Designing an antibody against transmembrane protein 256

The target is transmembrane protein 256 from jawed vertebrates, or possibly one domain of it: MAAVVFRRVAGLSGALAVGLGAYGAHGFRRSDRDEYLKELFETANKYHFLHSLALLGVPHCRKPLLAGSLLTSGMVMFCGALYYQAVTGDPVFTRAAPFGGTMLIVGWAAMAL

The starting antibody Fv, numbered sequentially along each chain, is: VH: QVQLVQSGAEVKKPGSSVKVSCKASGGSLLFEIISWVRQAPGQGLEWMGWILPIFGITNYAQKFQGRVIITADESSNTAYMELNSLKSEDTAVYYCAKLRVYVSSPTTGSTGYYLKIWGQGTMVTVSS VL: DIVLTQTPLSLPVSLGDQASISCRSSQSLDDSDGNTALHWYLQKPGQSPKLLIYKVSNRASGVPDRFSGSGSGTDFTLKISRVEAEDLGVYFCSQSYDYYSLTFGAGTKLELK

Co-folded model of the target and the binder:
Amino acid sequence: MAAVVFRRVAGLSGALAVGLGAYGAHGFRRSDRDEYLKELFETANKYHFLHSLALLGVPHCRKPLLAGSLLTSGMVMFCGALYYQAVTGDPVFTRAAPFGGTMLIVGWAAMAL
Amino acid sequence: QVQLVQSGAEVKKPGSSVKVSCKASGGSLLFEIISWVRQAPGQGLEWMGWILPIFGITNYAQKFQGRVIITADESSNTAYMELNSLKSEDTAVYYCAKLRVYVSSPTTGSTGYYLKIWGQGTMVTVSS
Amino acid sequence: DIVLTQTPLSLPVSLGDQASISCRSSQSLDDSDGNTALHWYLQKPGQSPKLLIYKVSNRASGVPDRFSGSGSGTDFTLKISRVEAEDLGVYFCSQSYDYYSLTFGAGTKLELK
Repeated sequence: MAAVVFRRVAGLSGALAVGLGAYGAHGFRRSDRDEYLKELFETANKYHFLHSLALLGVPHCRKPLLAGSLLTSGMVMFCGALYYQAVTGDPVFTRAAPFGGTMLIVGWAAMAL
Repeated sequence: QVQLVQSGAEVKKPGSSVKVSCKASGGSLLFEIISWVRQAPGQGLEWMGWILPIFGITNYAQKFQGRVIITADESSNTAYMELNSLKSEDTAVYYCAKLRVYVSSPTTGSTGYYLKIWGQGTMVTVSS
Repeated sequence: DIVLTQTPLSLPVSLGDQASISCRSSQSLDDSDGNTALHWYLQKPGQSPKLLIYKVSNRASGVPDRFSGSGSGTDFTLKISRVEAEDLGVYFCSQSYDYYSLTFGAGTKLELK
């Protein structure tokens, strides 16, 4: 049950990460924004893709529900906050990014258990 | 350089709606922020709202909330502003403009923006 | 909403005169890092507005150095050292301090005596 859920989440998230990366490279990079915001988008996309791949490994760990939930939630919080700030300029969700990053760290550690 | 070309002048009756188009050339609107500003005859500029097309994110000025709908169509590379329930006070030139978003403080995330590229304007006249 | 008050509303000049236009904000436009979200636009007769000065004092591309901006907090000034015929039109100040509520001054018409 948990293995199927996180495999499907990984696939959908990975597809979204590829799509956002393609539009980012060809559209967003050329938009009229400061370089900081463009770099922020690229960071969000990199973490989004890497953690989508990490979710493929979740079915193989001893505590897949714990690791998968932490990685998924952390990815949404961290990448979502960075994506939003990059595209709108509005840092309203930036406070969530450190919590998201902490959840990613703990999620990776949970995969080691 | 992106250019913005707007639809032609319109004459409307009170209570009707108008939909003004803003077509971009020289670049995609998908990742840009497009703002709408109007100017009544002999008067100043009034911000109406903006759109970020890729996610459909909109922000409307409180005065126009509920009457204005800003949309975009990626396939035609065109943004739209629809103003409903028109009144004679809505007679104005309507401009679209592309924002430049800048970061004033990377450490706090403080940002600002200004209207860098403007369309030529669309006169909308509301009269009985 | 942040209110911007421009004075004068009309400024008759002779060519070659120095011109000075004031913009006052209902609240400080300085961020915590001392950066200020105040911009100036020029609308020539029969044309759309164009960016003139951004972030108080930075001239937009193609703007002559006879234009200068200054100020901080709530008080801002646009100066033209020697008015030329091409400078005639309406000058607007604008603030982007409030991310969700862009506002403009009422405008100052620079016109020949």

Every structure and every verdict on binding here comes from computation, and none from experiment.

Trial 1. With the starting design as the template, what does heavy Phe31Ser + Val101Tyr + Tyr102Glu + light Tyr99Trp do?

Result: Predicted binding is reduced, and the variant has no reliable pose. In the template, heavy Phe31 in CDR-H1 rests against helical target residues Tyr23, Gly27 and Phe28, a surface that small, polar serine could hardly cover. Heavy Val101 touches target Leu37, heavy Tyr102 grazes target Asp34, and light Tyr99 hydrogen-bonds to the backbone of target Thr88. Lost ring packing or a glutamate beside Asp34 could be responsible, but the changes cannot be separated.

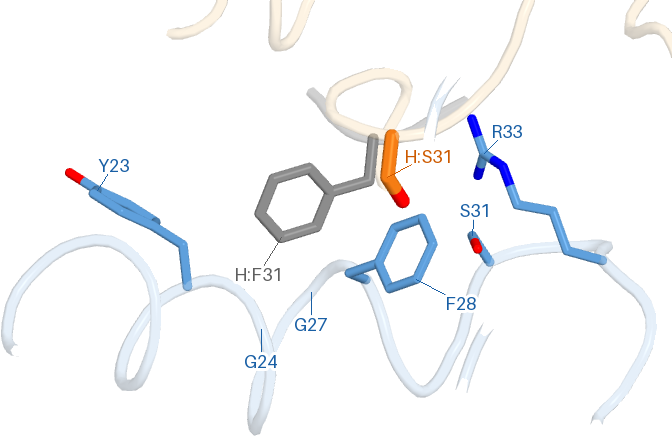
Heavy Phe31Ser, laid onto the template's pose near target Tyr23, Gly27 and Phe28, with the old side chain gray, the new one orange and target residues blue. The close-ups each come from a single predicted structure, whose polar contacts are dashed; the description keeps to bonds found in a majority of the models.

Trial 2. How does heavy Arg100Gln + Pro106Ser + Lys116Ser + light Tyr100Ile fare?

Result: The modelled interaction gets weaker, with no dependable placement on the target. In the template's CDR-H3, heavy Arg100 forms salt bridges with target Asp32 and Asp34, and heavy Lys116 also pairs with Asp32. Neutral replacements give up those bridges to this acidic loop. Heavy Pro106's contact with target Tyr36 and light Tyr100's hydrogen bond to target Asp90 are at stake too, so the cause is unresolved.

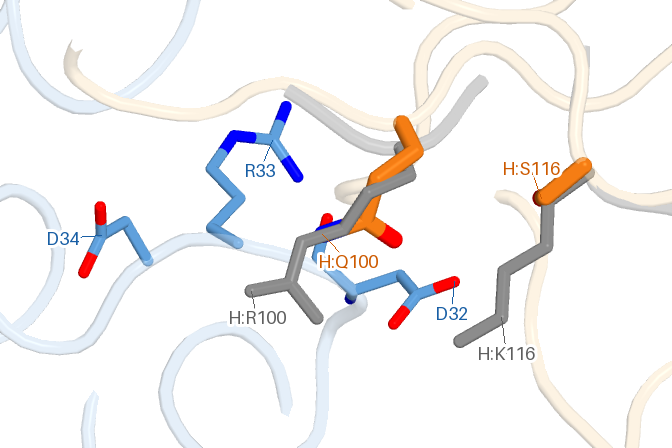
Heavy Arg100Gln + Lys116Ser beside target Asp32, Arg33 and Asp34.

Trial 3. What happens with heavy Arg100Tyr alone?

Result: Predicted affinity increases. The salt bridges from this position disappear, but the tyrosine lies along target Asp32, Arg33 and Asp34, and heavy Tyr102 now settles against Asp34. A broad ring seems to suit this loop better than another positive charge, perhaps because heavy Lys98 and Lys116 already pair with Asp32. This variant becomes the template.

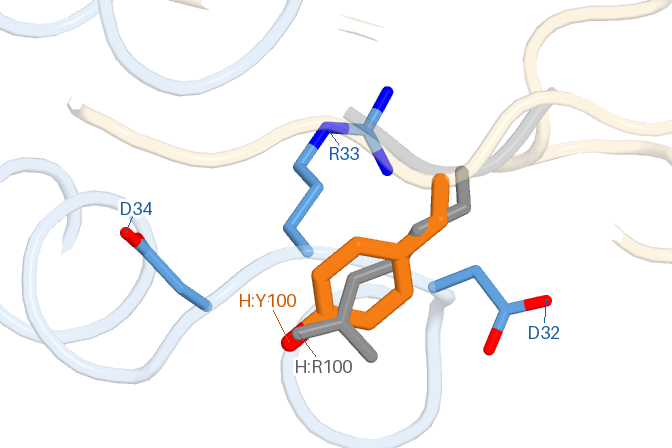
Heavy Arg100Tyr against target Asp32, Arg33 and Asp34.

Trial 4. What comes of heavy Tyr102Trp, further along CDR-H3?

Result: Predicted binding is essentially unchanged. Tryptophan only brushes target Asp34, where tyrosine packed. Heavy Tyr100 gains a hydrogen bond to Asp34 and heavy Val101 reaches target Arg33, while heavy Ile54 loses target Tyr23 and heavy Gly109 loses its backbone hydrogen bond to target Gln85. These shifts appear to cancel, and the template stays.

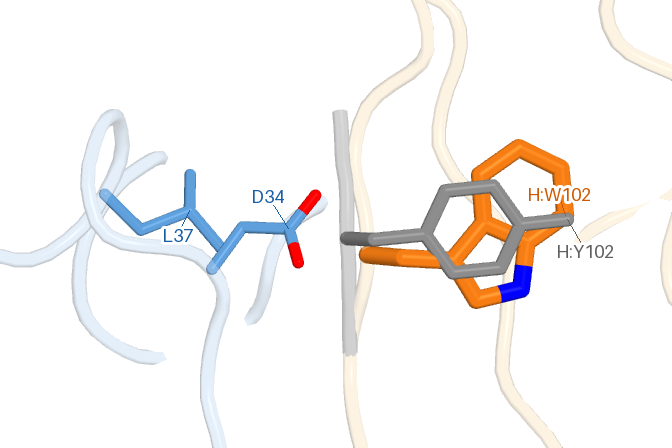
Heavy Tyr102Trp near target Asp34 and Leu37.

Trial 5. What is the effect of heavy Lys98Ser + Val103Phe, both in CDR-H3?

Result: Predicted affinity decreases sharply, and no credible complex emerges. Serine cannot replace heavy Lys98's salt bridge to target Asp32. Heavy Val103 fits against target Tyr36 and Leu37 while its backbone bonds to target Asp34, so a phenyl ring may crowd that spot. Either change could account for the loss.

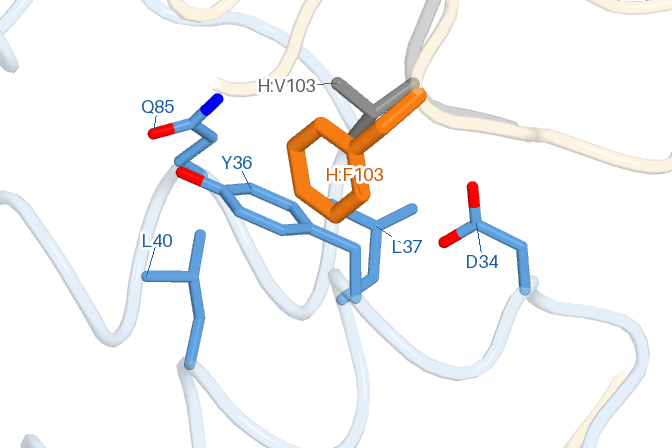
Heavy Val103Phe, laid onto the template's pose near target Asp34, Tyr36 and Leu37.

Trial 6. Where does heavy Glu32Arg + Val103Ile + Pro106Phe + Lys116Arg lead?

Result: The modelled interaction gets much weaker, leaving the pose uncertain. Heavy Glu32 sits near the like charge of target Asp32, so arginine looks attractive on paper. Yet the glutamate also hydrogen-bonds to that residue's backbone and touches target Ser31, contacts that arginine may not keep. Heavy 103 and 106 both grow beside target Tyr36, and heavy 116 keeps its charge. No single change can be blamed.

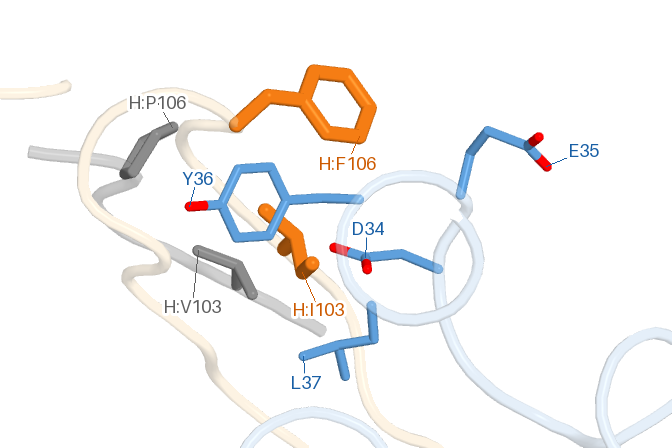
Heavy Val103Ile + Pro106Phe, laid onto the template's pose near target Asp34, Tyr36 and Leu37.

Trial 7. What about heavy Leu99Ile + light Tyr99Trp?

Result: Predicted binding is reduced. Heavy 99 only skims target Asp32 with either side chain. In CDR-L3, the tryptophan spreads over target Thr88, Gly89 and Asp90, whereas this template's tyrosine touches just Asp90. Elsewhere, heavy Val103 gains packing on target Asp34, but heavy Tyr100 loses it and heavy Ile54 leaves target Tyr23. Extra contact at one site may come at the expense of the fit at others.

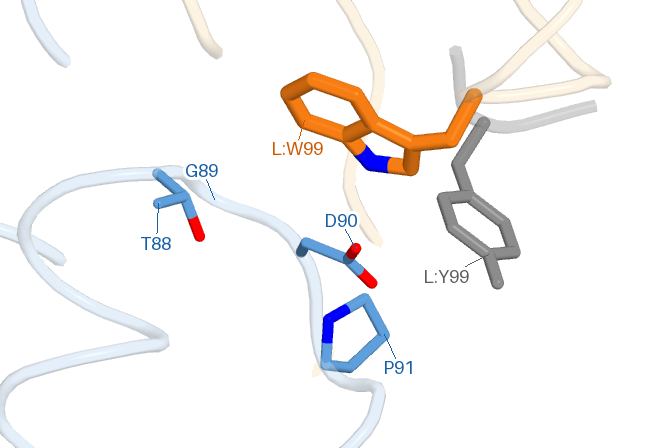
Light Tyr99Trp beside target Thr88, Gly89, Asp90 and Pro91.

Trial 8. How does the design respond to heavy Tyr102Phe?

Result: Predicted affinity holds about level, and the template is kept. Without the hydroxyl, the ring makes only glancing contact with target Asp34. Heavy Val101 picks up target Arg33, and heavy Pro106 lets go of target Tyr36. Since tryptophan behaves similarly, heavy 102 appears indifferent to which of these rings it carries.

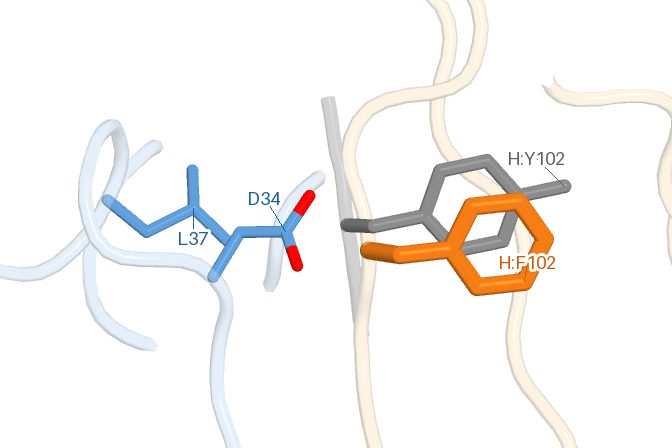
Heavy Tyr102Phe near target Asp34 and Leu37.

Trial 9. What follows from heavy Phe31Asp + Pro106Met?

Result: There is a large drop in predicted affinity, and the antibody cannot be placed with confidence. Aspartate would put a charge where heavy Phe31 covers target Tyr23 and Gly27, a poor match for a largely nonpolar patch. Methionine also replaces the rigid proline beside target Tyr36, so its share of the loss is unknown.

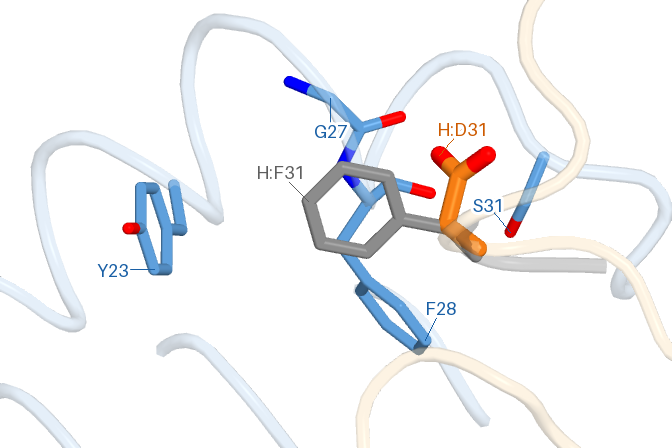
Heavy Phe31Asp, laid onto the template's pose near target Tyr23, Gly27 and Phe28.

Trial 10. What does heavy Phe31Val + Glu32Met do in CDR-H1?

Result: Predicted binding is greatly reduced, again without a trustworthy pose. Valine is hydrophobic but probably too short to cover target Tyr23 and Gly27. Methionine removes the like charge near target Asp32, along with the carboxylate that can accept a hydrogen bond from its backbone. Simply being nonpolar is apparently not enough for this pair.

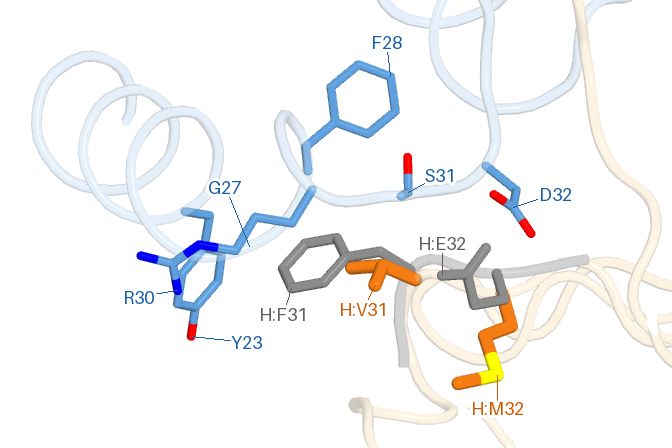
Heavy Phe31Val + Glu32Met, laid onto the template's pose near target Tyr23, Gly27, Ser31 and Asp32.

Trial 11. How does heavy Phe31Arg + Glu32Thr + Ile57Leu + Thr108Ser turn out?

Result: The modelled interaction gets far weaker, and no clear binding mode remains. Heavy Ile57 in CDR-H2 lies at the fringe of target Tyr84 and Thr88, and heavy Thr108 at the fringe of target Pro91. Those changes are mild, so suspicion falls on the loss of the ring and the carboxylate in CDR-H1, although neither is tested alone.

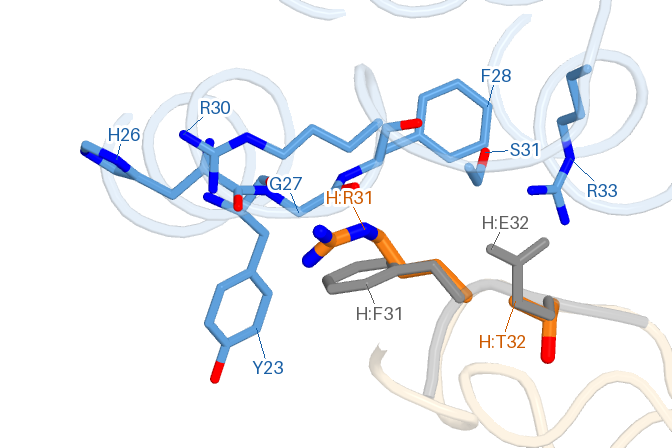
Heavy Phe31Arg + Glu32Thr, laid onto the template's pose near target Tyr23, Gly27, Phe28 and Ser31.

Trial 12. What happens with heavy Ile33Phe + Phe55Ile + Ile57Lys + Lys116Arg?

Result: Predicted affinity decreases, and the antibody adopts a different pose. Heavy 33 moves from target Thr88 to Gly89, Asp90 and Pro91, and heavy 55 from target Val87 to Thr88 and Asp90. Heavy Lys57 forms a salt bridge with Asp90, while heavy 116 switches from target Asp32 to Asp34. With the whole interface shifted, these contacts say little about each change in the original pose.

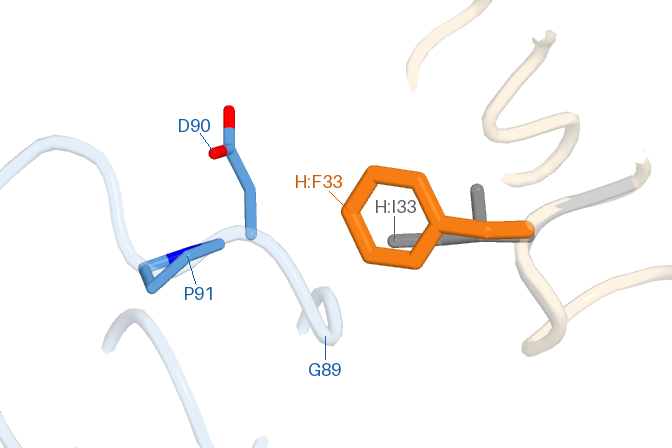
Heavy Ile33Phe near target Gly89, Asp90 and Pro91, with the template laid onto the new pose.

Trial 13. What does heavy Ile33Phe do by itself?

Result: The modelled interaction gets stronger. This CDR-H1 position still packs against target Thr88, at the end of a helix. No new partner explains the gain, though the larger ring may fill the space more fully. The previous trial's loss therefore seems to involve the accompanying changes. Heavy Phe33 joins the template.

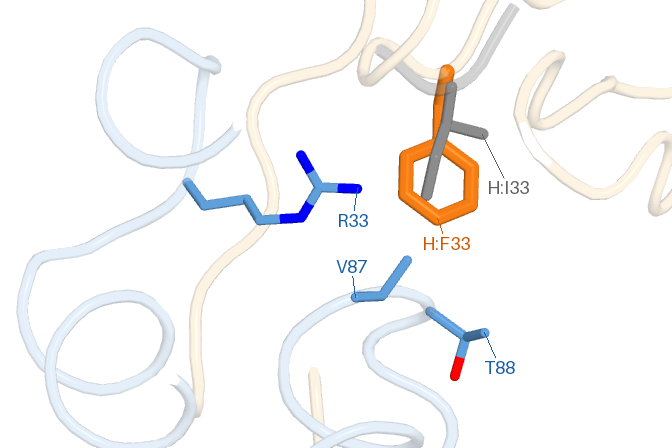
Heavy Ile33Phe near target Arg33, Val87 and Thr88.

Trial 14. What is the effect of heavy Leu52Phe in CDR-H2?

Result: Predicted affinity falls steeply, and no convincing pose is found. Heavy Leu52 nestles against target Val87 and Thr88, and heavy Phe33 and Phe55 contact the same helix end. Another rigid ring probably overfills the space. As this is a lone change, the loss belongs to this position.

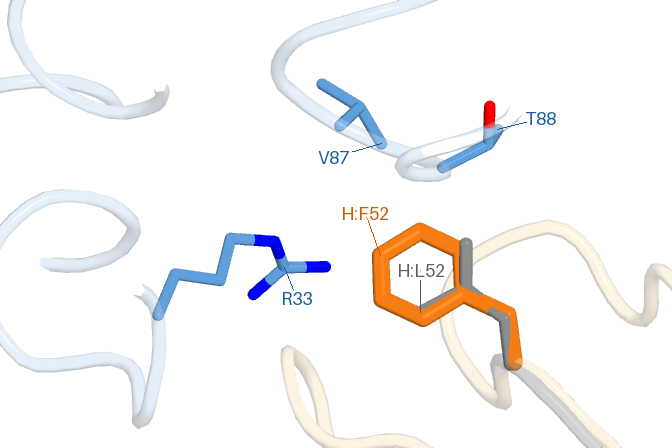
Heavy Leu52Phe near target Arg33, Val87 and Thr88.

Trial 15. How does light Tyr99Leu compare?

Result: Predicted binding stays much the same. Leucine keeps the packing on target Gly89 and Asp90 but cannot make the tyrosine's hydrogen bond to the backbone of target Thr88. Heavy Phe55 gains contact with Thr88. That bond appears dispensable, though the template retains its tyrosine.

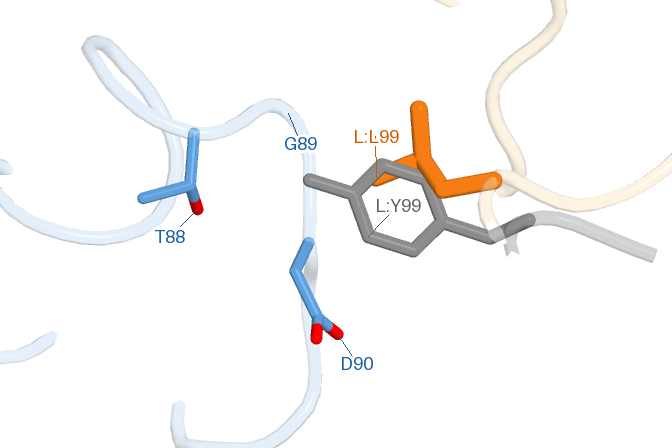
Light Tyr99Leu beside target Thr88, Gly89 and Asp90.

Trial 16. What comes of heavy Pro106Lys + Lys116Arg?

Result: Predicted binding is improved. Heavy Lys106 packs against target Tyr36 as proline did, and heavy Arg116 preserves the salt bridge to target Asp32. Heavy Tyr100 gains a hydrogen bond to the backbone of target Asp34, while light Tyr100 loses its packing on target Asp90. Added positive charge may suit this acidic region, but neither change is isolated, and Arg116 also appears in weaker combinations. Both enter the template.

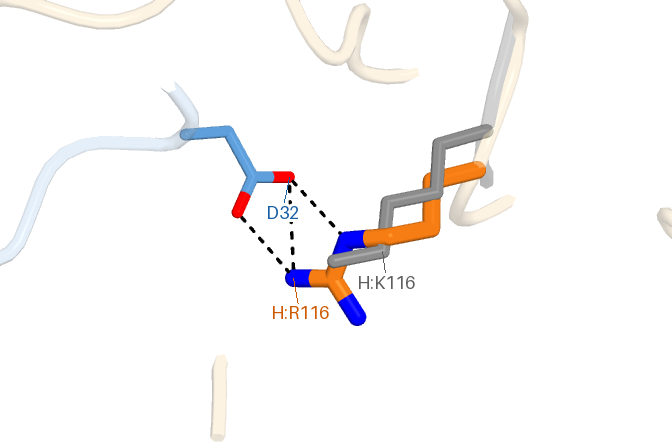
Heavy Lys116Arg beside target Asp32.

Trial 17. What does heavy Leu99Asn + Val103Thr + Ser110Lys + light Leu102Glu do?

Result: Predicted affinity increases, and the whole set is carried forward. Heavy Thr103 keeps the backbone bond to target Asp34 and the packing on target Tyr36, trading contact with target Leu37 for a side-chain hydrogen bond to Asp34. Heavy Tyr100 loses its bond to that residue's backbone. Heavy 99 and 110 remain marginal to target Asp32 and Pro91, respectively, and light 102 has no steady contact. The threonine, valine-sized but polar, is a plausible but unproven source of the gain.

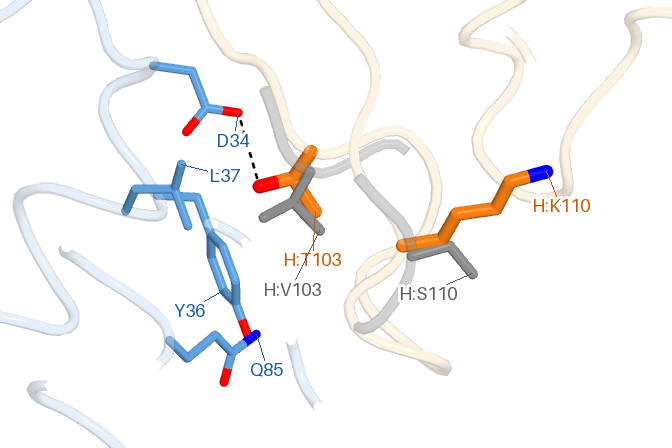
Heavy Val103Thr + Ser110Lys, with target Asp34, Tyr36, Leu37 and Gln85.

The design from trial 17 is the best overall, with a confidently modelled interface and far stronger predicted binding than the start: VH: QVQLVQSGAEVKKPGSSVKVSCKASGGSLLFEFISWVRQAPGQGLEWMGWILPIFGITNYAQKFQGRVIITADESSNTAYMELNSLKSEDTAVYYCAKNYVYTSSKTTGKTGYYLRIWGQGTMVTVSS VL: DIVLTQTPLSLPVSLGDQASISCRSSQSLDDSDGNTALHWYLQKPGQSPKLLIYKVSNRASGVPDRFSGSGSGTDFTLKISRVEAEDLGVYFCSQSYDYYSETFGAGTKLELK

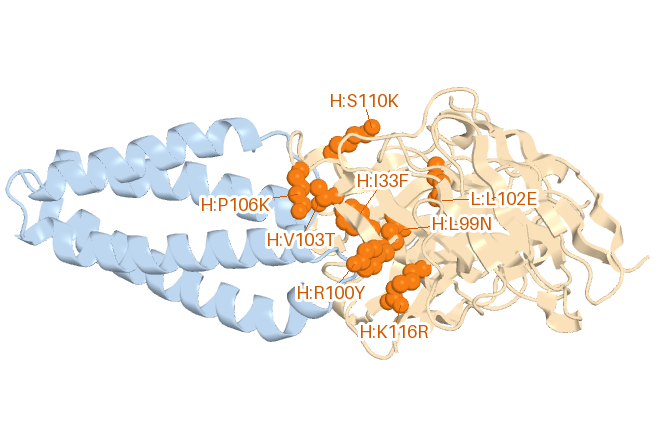
The final complex, with the target pale blue, the binder pale orange and side chains that differ from the start as orange spheres.

What does this target want from a binder? Along the target's Asp32 to Asp34 loop, the predictions favor tyrosine at heavy 100, flanked by positive side chains at heavy 98 and 116 that pair with Asp32. Heavy Val101 adds backbone hydrogen bonds, and heavy 102 accepts any of the rings tried. Near target Asp34 and Tyr36, the favored design has a compact threonine at heavy 103 and lysine at heavy 106, each supported only in combination.

On the target's helices, the predictions favor phenylalanine at heavy 31 over Tyr23, Gly27 and Phe28, with heavy Glu32 kept beside it despite the nearby like charge. Target Val87 and Thr88 suit a hydrophobic cluster of heavy Phe33, Leu52 and Phe55, while light 99 can be tyrosine or leucine.

The clearest thing to avoid is phenylalanine at heavy 52. Replacing heavy Phe31, Glu32 or Lys98, or enlarging heavy 103, also accompanies weaker predicted binding whenever it is tried, though always alongside other changes.